# An antibody Fv against a DUF3887 protein

The starting design was an antibody Fv set against a DUF3887 domain-containing protein from a Chitinophagaceae bacterium. Its heavy chain (HC) met an acidic stretch of strand, while its light chain (LC) lay across neighbouring loops and a helix. All structures and binding effects here come from computation, not experiment.

Target: MKKILFVFLLLSATTLFAQTEQKMGEDFLRSVQEKNFALLKPWLGKNAKTMQEKWNQVVENAHRNGFDVKAVKIKFVTAGEQVPNMPMKTIIAVYEYDGKEWDDLVLMITTGKQPKLVEIPLTSYMFKLDEGRRGKNRID

Starting design: VH: QVQLVQSGAEVKKPGSSVKVSCKASGGTVSNLDLSWVRQAPGQGLEWMGSIKRRFSRYNYAQKFQGRVTITADESTSTAYMELSSLRSEDTAVYYCARFIALLFSHWGQGTLVTVSS VL: DIQMTQSPSSVSASVGDRVTITCRASQGDSSWFNWYQQKPGKAPKLLIYAASYLSSGVPSRFSGSGSGTDFTLTISSLQPEDFATYYCQQLFTITTFGQGTKVEIK

Structure prediction before any mutation:
């Protein structure tokens, strides 16, 4: 009983962390799709005001003409890299658009039981700025 | 510990092309998401472009669009930058740099490319 | 492309001086704002990432701050090994570097 319960608790904890990272990625994407910053509230730490300012910019960019952000779906979230000597890591939310794996969201998060966003993910192609279009790139 | 090792110095004539390699070794290398940055003598850093190989996504600075091609071979953990139609102002040190958490935290040693008649 | 303007372009300073370098983006408010140190003949070295986080092994005399379009690198007490050129960088779908600030011995 005790050994079986211990193994079950370890597996359940690992599953909960994976579900948490998946939910964070999905909440972030949905917040952008729905233009609803409140969906990020569980994931915000001390820097919520600064986060909202940056979030406003990415929402505006994601709703640009020629891109249907509401059609984007998170496929899966996977491990990124540990930030050396800091209680922070990346996780990578791979998303689909137009029937294929299209790009990712790189989320820098705090480590621990309740991870928090360190920063708004800004580097995905879904948030491309207008001047970034001058260096236009093909997706093969 | 991850290391980026670049190919050796090259001397090229105007109008030719150069292809610089960047091999990732050591540590855990999960992908070849790399940027290329150059520096002309006495000048600042100039971003040329980057690749996310998994998504076949290429980003090039407008200045180099049409002249630069960035590729990667995951089987050899090697990335390449090819610059065509070389001019004397393309004389520079060319660096590769790896993303970690959106940081250019690992840089190659640089490759001097000299373009002269 | 976004333009990144560093000030000053050079500074002449003595050991122990406080040195402040600023960087301004022409637009955007990205917090992915990095600072690099480069010594002659060497590749750049990451000092600060995400505006204010010190890279591993960077001495505490270095600090970064800022948000929006205005960012600052401060060296609280300049040391002999700090004479170098410093670059700011904004990272988004494309990357832009500042033109550099050379810190020289007075």
């Amino acid at each position: 009983m005790k050994k079986i319960l211990f193994v079950f608790l370890l597996l359940s904890a690992t599953t909960l962390f994976a579900q948490t990272e998946q939910k964070m990625g999905e909440d972030f994407l949905r917040s952008v799709q729905e233009k609803n910053f409140a969906l990020l509230k569980p994931w915000l730490g001390k820097n919520a005001k600064t986060m909202q300012e940056k979030w406003n910019q990415v929402v505006e960019n994601a709703h640009r003409n020629g891109f249907d952000v509401k059609a984007v779906k998170i496929k899966f979230v996977t491990a990124g890299e540990q930030v050396p000597n800091m209680p922070m890591k990346t996780i990578i939310a791979v998303y689909e658009y137009d029937g294929k794996e299209w790009d990712d969201l790189v989320l820098m998060i705090t480590t621990g039981k309740q991870p928090k966003l360190v920063e708004i993910p800004l580097t995905s192609y879904m948030f491309k700025l207008d001047e970034g279009r001058r260096g236009k790139n093909r997706i093969d | 510990q991850v290391q980026l090792v670049q190919s050796g110095a090259e001397v090229k004539k105007p109008g030719s092309s150069v292809k610089v390699s960047c091999k990732a070794s050591g540590g855990t290398v999960s992908n070849l998401d790399l940027s290329w940055v150059r520096q002309a003598p006495g000048q600042g850093l100039e971003w040329m472009g980057s690749i996310k190989r998994r998504f076949s996504r290429y980003n090039y600075a407008q200045k180099f669009q049409g002249r630069v091609t960035i590729t990667a071979d995951e089987s050899t953990s090697t990335a390449y930058m090819e610059l065509s139609s070389l001019r004397s102002e393309d004389t520079a040190v060319y660096y590769c740099a790896r993303f970690i958490a959106l940081l250019f935290s690992h840089w190659g040693q640089g490759t001097l490319v000299t373009v002269s008649s | 492309d976004i333009q990144m303007t560093q000030s000053p372009s050079s500074v002449s300073a003595s050991v122990g001086d406080r040195v402040t370098i600023t960087c301004r983006a022409s637009q955007g408010d990205s917090s992915w704002f990095n600072w690099y140190q480069q010594k002659p003949g060497k590749a750049p070295k990451l000092l600060i990432y995400a505006a204010s986080y010190l890279s591993s092994g960077v001495p505490s005399r270095f600090s970064g701050s800022g948000s929006g379009t205005d960012f600052t690198l401060t060296i609280s007490s300049l040391q002999p090994e700090d004479f170098a050129t410093y670059y700011c960088q904004q990272l988004f779908t494309i990357t832009t570097f500042g033109q550099g600030t050379k810190v020289e011995i007075k």

Residues are numbered sequentially along each chain. Each mutant was compared with the parent, the best design up to that point.

## CDR-H2 and the acidic strand

The first mutant, HC Lys52His, changed a CDR-H2 lysine that formed salt bridges with target Asp103 and Asp104. It ranked far worse. The histidine only grazed target Thr123, the pose shifted, and HC Phe55 lost several contacts. Shorter and mostly neutral, histidine probably could not hold the two carboxylates.

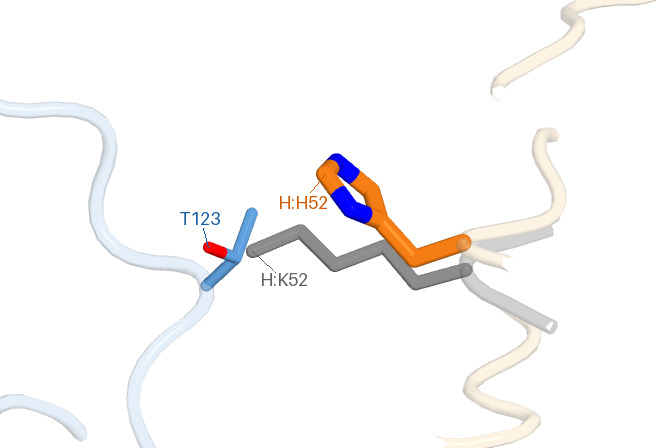
HC Lys52His near target Thr123, with the old binder overlaid on the new pose; in close-ups the old side chain is gray, the new one orange and target residues blue. The close-ups each come from a single predicted structure, whose polar contacts are dashed; only those that persist from model to model count as bonds in the text.

HC Arg57Val replaced an arginine that paired with target Asp103, hydrogen-bonded to the backbone of target Trp102, and lay against both, along with target Tyr125 and Ile139. Predicted affinity was far lower. No reliable pose emerged, but valine presumably lacked the reach and polar tip for those jobs.

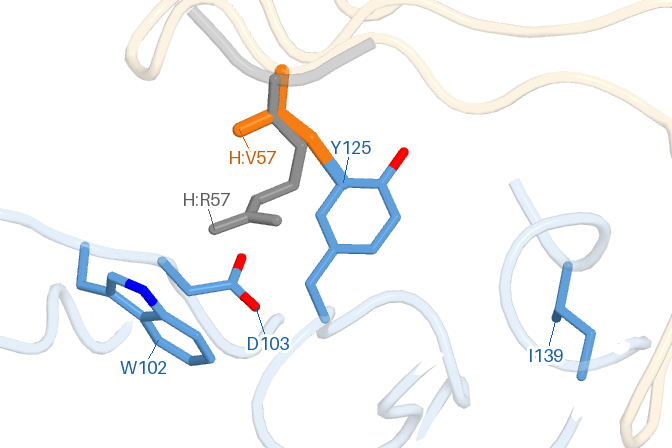
HC Arg57Val with target Trp102, Asp103, Tyr125 and Ile139.

HC Arg57Gln/LC Tyr53Phe changed the same arginine and a CDR-L2 tyrosine resting on target Met86 and Met88. This mutant scored below the parent. LC Phe53 kept both methionine contacts, while the glutamine merely brushed the target in a shifted pose. The lost arginine was the likelier cause, though the edits were not separated.

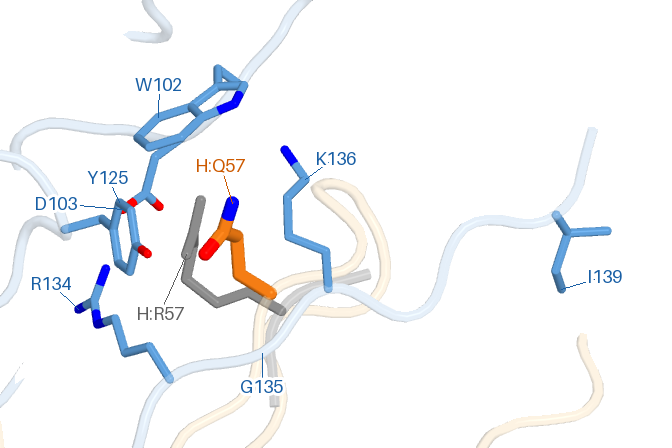
HC Arg57Gln with target Trp102, Asp103, Tyr125 and nearby loop residues.

HC Arg57Met put a long, nonpolar chain in place of that salt-bridging arginine. It was a far poorer predicted binder. The binder moved, and methionine settled against target Phe76, Val94 and Trp102. All three replacements lacked arginine's charge and bonding pattern, suggesting that packing alone was not enough.

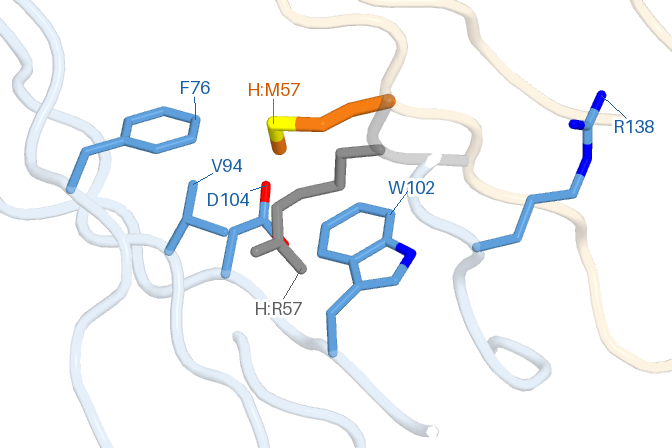
HC Arg57Met with target Phe76, Val94 and Trp102, the old binder overlaid on the new pose.

HC Phe55Ala removed the CDR-H2 ring that covered target Val94 and the stretch from Glu101 to Asp104. The mutant was predicted to bind far worse and could not be placed with confidence. A methyl group probably left too much of that surface uncovered.

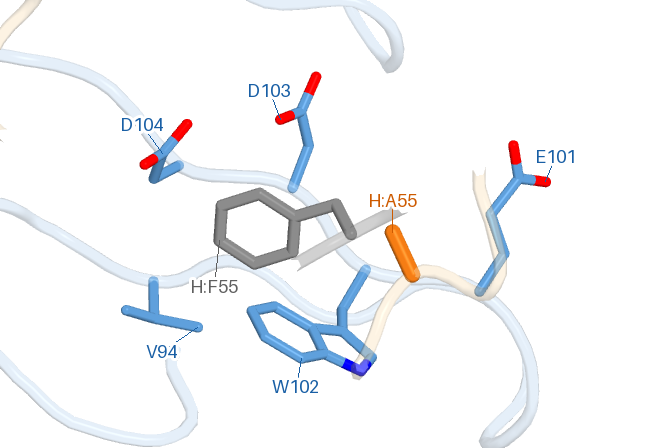
HC Phe55Ala with target Val94 and Glu101 through Asp104.

HC Phe55Tyr/LC Ser30Leu added a hydroxyl to that ring and enlarged a CDR-L1 serine that skimmed target Gln57 and Leu122. It ranked far below the parent. With no dependable pose, the contacts could not show which edit was responsible.

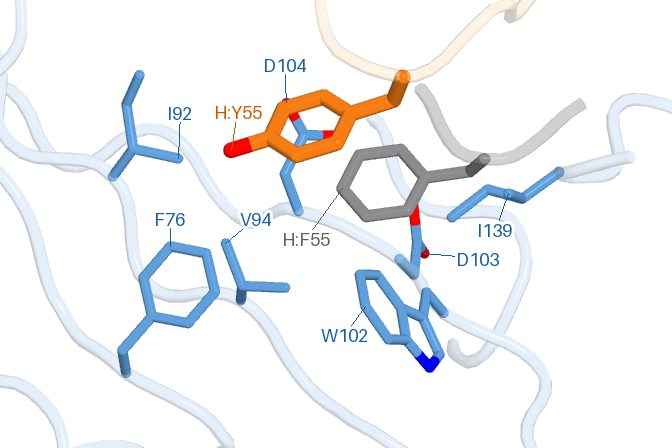
HC Phe55Tyr with target residues including Phe76, Val94 and Trp102.

## The light-chain loops and their heavy-chain neighbours

LC Asp29Leu/Ile94Tyr changed a CDR-L1 aspartate whose backbone hydrogen-bonded to target Gln57, and a CDR-L3 isoleucine with no steady contact. Predicted affinity was higher, and this mutant became the parent.

The leucine made no lasting contact, but the tyrosine hydrogen-bonded to target Asp130 and lay against it and Arg133. The pose shifted, bringing HC Ala101 onto target Met108 and Pro121 and lifting LC Tyr53 off the methionines. Tyrosine's reach and hydroxyl plausibly suited that polar loop, although neither edit was tested alone.

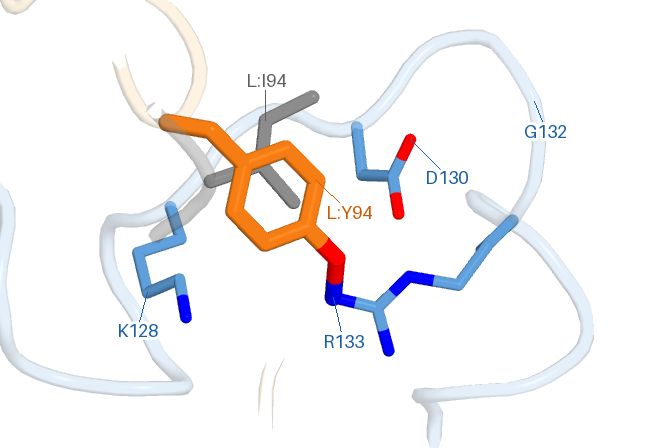
LC Ile94Tyr with target Lys128, Asp130, Gly132 and Arg133.

HC Thr28Ser/Arg54Asn altered a CDR-H1 threonine in faint contact with target Glu81 and a CDR-H2 arginine paired with target Glu101. It scored far below the new parent. Neither replacement touched the target consistently, and HC Phe55 lost much of its packing as the pose moved. The missing salt bridge seemed the likelier cause, but was not isolated.

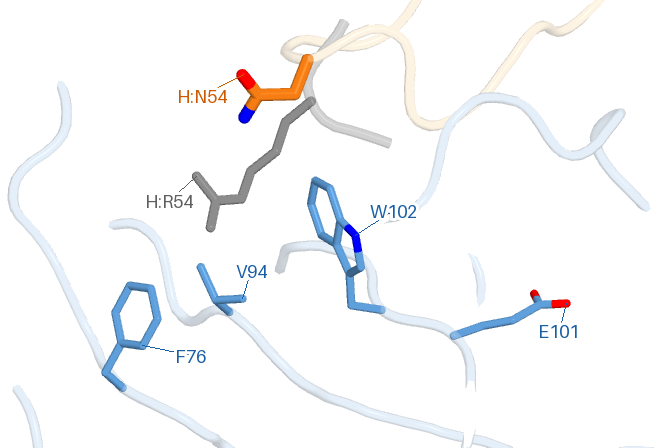
HC Arg54Asn with target Phe76, Val94, Glu101 and Trp102.

HC Phe55Tyr/Ala101Asp changed the ring on the acidic strand and the CDR-H3 alanine touching target Met108 and Pro121. Predicted affinity fell far below the parent's, and the pose was too uncertain to interpret. Both edits added polarity at packing positions, so either might have been costly.

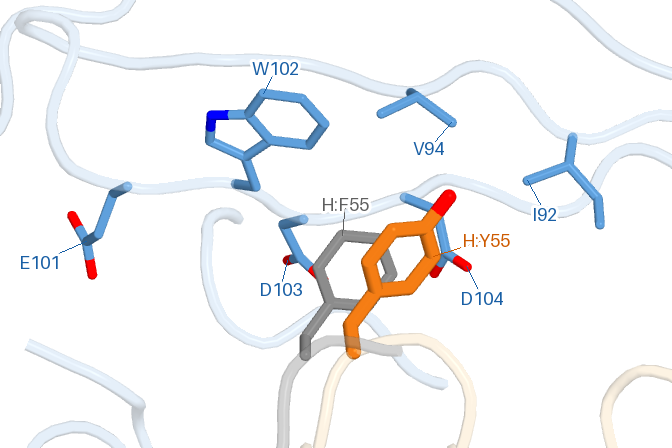
HC Phe55Tyr with target Ile92, Val94 and Glu101 through Asp104.

LC Ser31Ala/Trp32His edited two CDR-L1 residues. In the parent, the serine's backbone hydrogen-bonded to target Lys54, while the tryptophan lay against target Lys54, Gln57 and Leu122 and bonded to the backbone of target Ile120. The pair ranked worse. Histidine kept the Ile120 bond and Leu122 contact but lost the helix contacts, and alanine only brushed the target. The smaller ring may have been unable to span the site, though the serine edit could also have contributed.

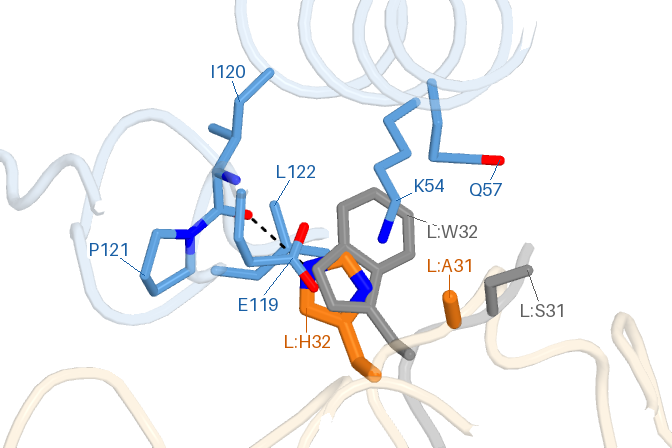
LC Ser31Ala/Trp32His with target Lys54, Gln57 and Glu119 through Leu122.

LC Trp32Leu changed only that tryptophan, which bridged the target's helix and adjacent loop. The result was a poorer predicted binder. Leucine sat against target Glu119 and Pro121 without the backbone hydrogen bond, and the shifted pose cost CDR-H3 several contacts. Both replacements were smaller than tryptophan, suggesting that the broad ring mattered.

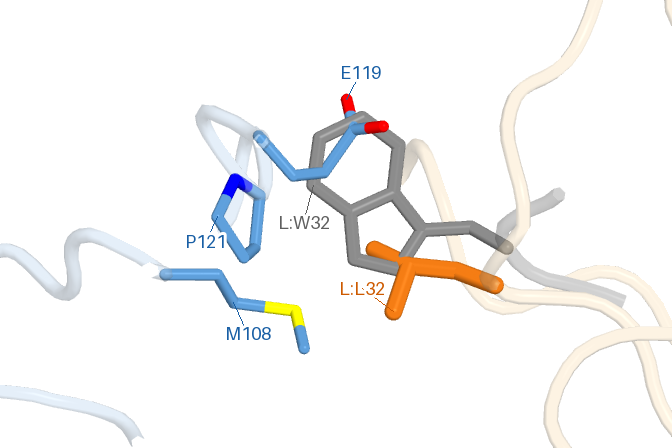
LC Trp32Leu with target Met108, Glu119 and Pro121, the old binder overlaid on the new pose.

LC Ser30Leu was next tried by itself, at a serine that now only grazed target Lys54 and Gln57. It was predicted to bind better and became the parent. Leucine packed against target Gln57, probably covering helix surface that serine was too short to reach. Elsewhere, HC Leu102 gained contact with target Met108, and LC Tyr94 with target Lys128. This result cast suspicion on HC Phe55Tyr in the earlier pairing with this edit, although the parent had changed since.

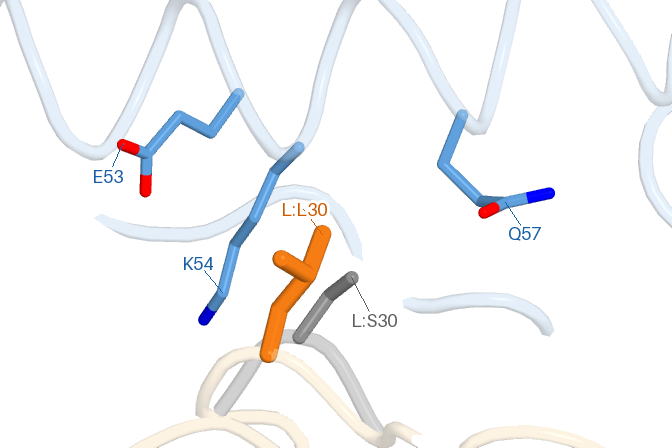
LC Ser30Leu with target Glu53, Lys54 and Gln57.

HC Ala101Asp, now alone, changed the CDR-H3 alanine resting on target Met108. It ranked far worse. The aspartate lay close to target Glu81, and the shifted pose also brought HC Asp33 near target Asp104. Repulsion between acids, together with lost nonpolar packing, was the likely reason.

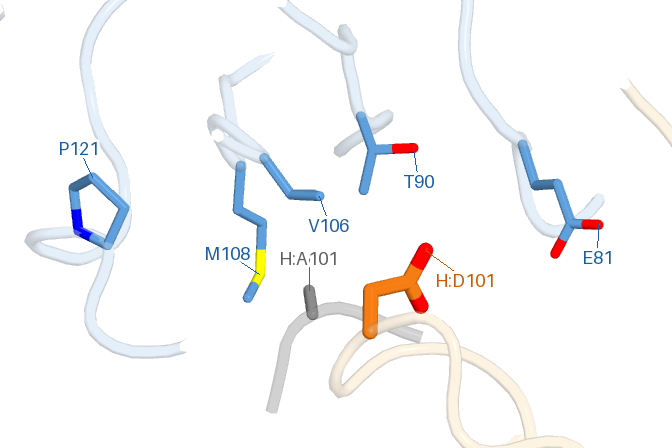
HC Ala101Asp with target residues including Glu81, Met108 and Pro121.

HC Phe55Tyr/LC Thr93Val changed the ring covering the acidic strand and a CDR-L3 threonine that lightly touched target Leu129. The mutant scored far below the parent and gave no trustworthy pose. Tyrosine was never tried alone at this position, but all three mutants carrying it were predicted to bind far worse. Its hydroxyl may not have fitted the site.

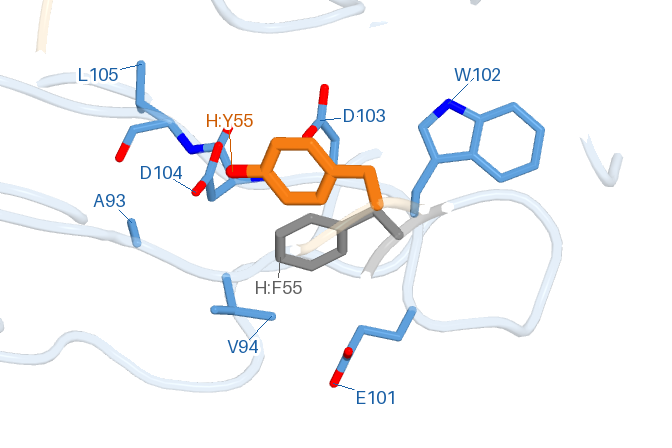
HC Phe55Tyr with target Val94, Glu101 through Asp104 and their neighbours, the mutant overlaid on the parent's pose.

## The whole interface

The best design carried LC Asp29Leu/Ser30Leu/Ile94Tyr and an unchanged HC. It ranked far better than the start, and its interface was predicted with confidence.

Final design: VH: QVQLVQSGAEVKKPGSSVKVSCKASGGTVSNLDLSWVRQAPGQGLEWMGSIKRRFSRYNYAQKFQGRVTITADESTSTAYMELSSLRSEDTAVYYCARFIALLFSHWGQGTLVTVSS VL: DIQMTQSPSSVSASVGDRVTITCRASQGLLSWFNWYQQKPGKAPKLLIYAASYLSSGVPSRFSGSGSGTDFTLTISSLQPEDFATYYCQQLFTYTTFGQGTKVEIK

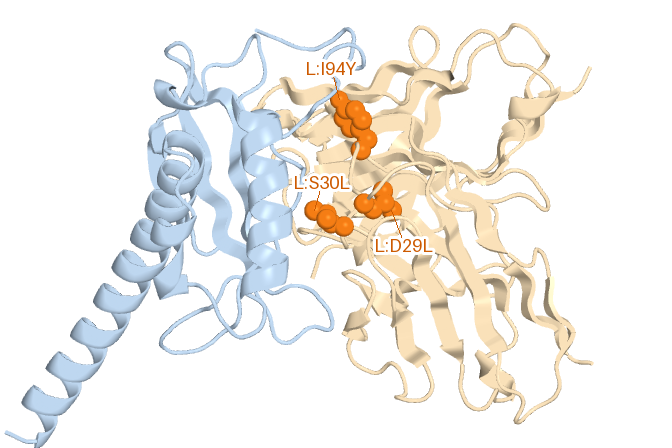
The final complex, with the target pale blue, the binder pale orange and side chains that differ from the start as orange spheres.

On the target's acidic strand, the predictions favored long, basic side chains around a plain aromatic ring: HC Lys52 for target Asp103 and Asp104, HC Arg54 for target Glu101, HC Arg57 for target Trp102 and Asp103, and HC Phe55 over target Val94. In CDR-H3, they favored a small nonpolar residue, HC Ala101, against target Met108, with HC Arg98 paired to target Glu81.

On the helix side, the predictions favored bulk: LC Trp32 spanning from target Lys54 to Leu122, and LC Leu30 on target Gln57. LC Tyr94 reached the target's Lys128 loop, though it shared its predicted gain with LC Leu29. They argued against neutralizing the CDR-H2 charges, shrinking HC Phe55 or LC Trp32, placing an acid near target Glu81 and, less certainly, adding a hydroxyl to HC Phe55.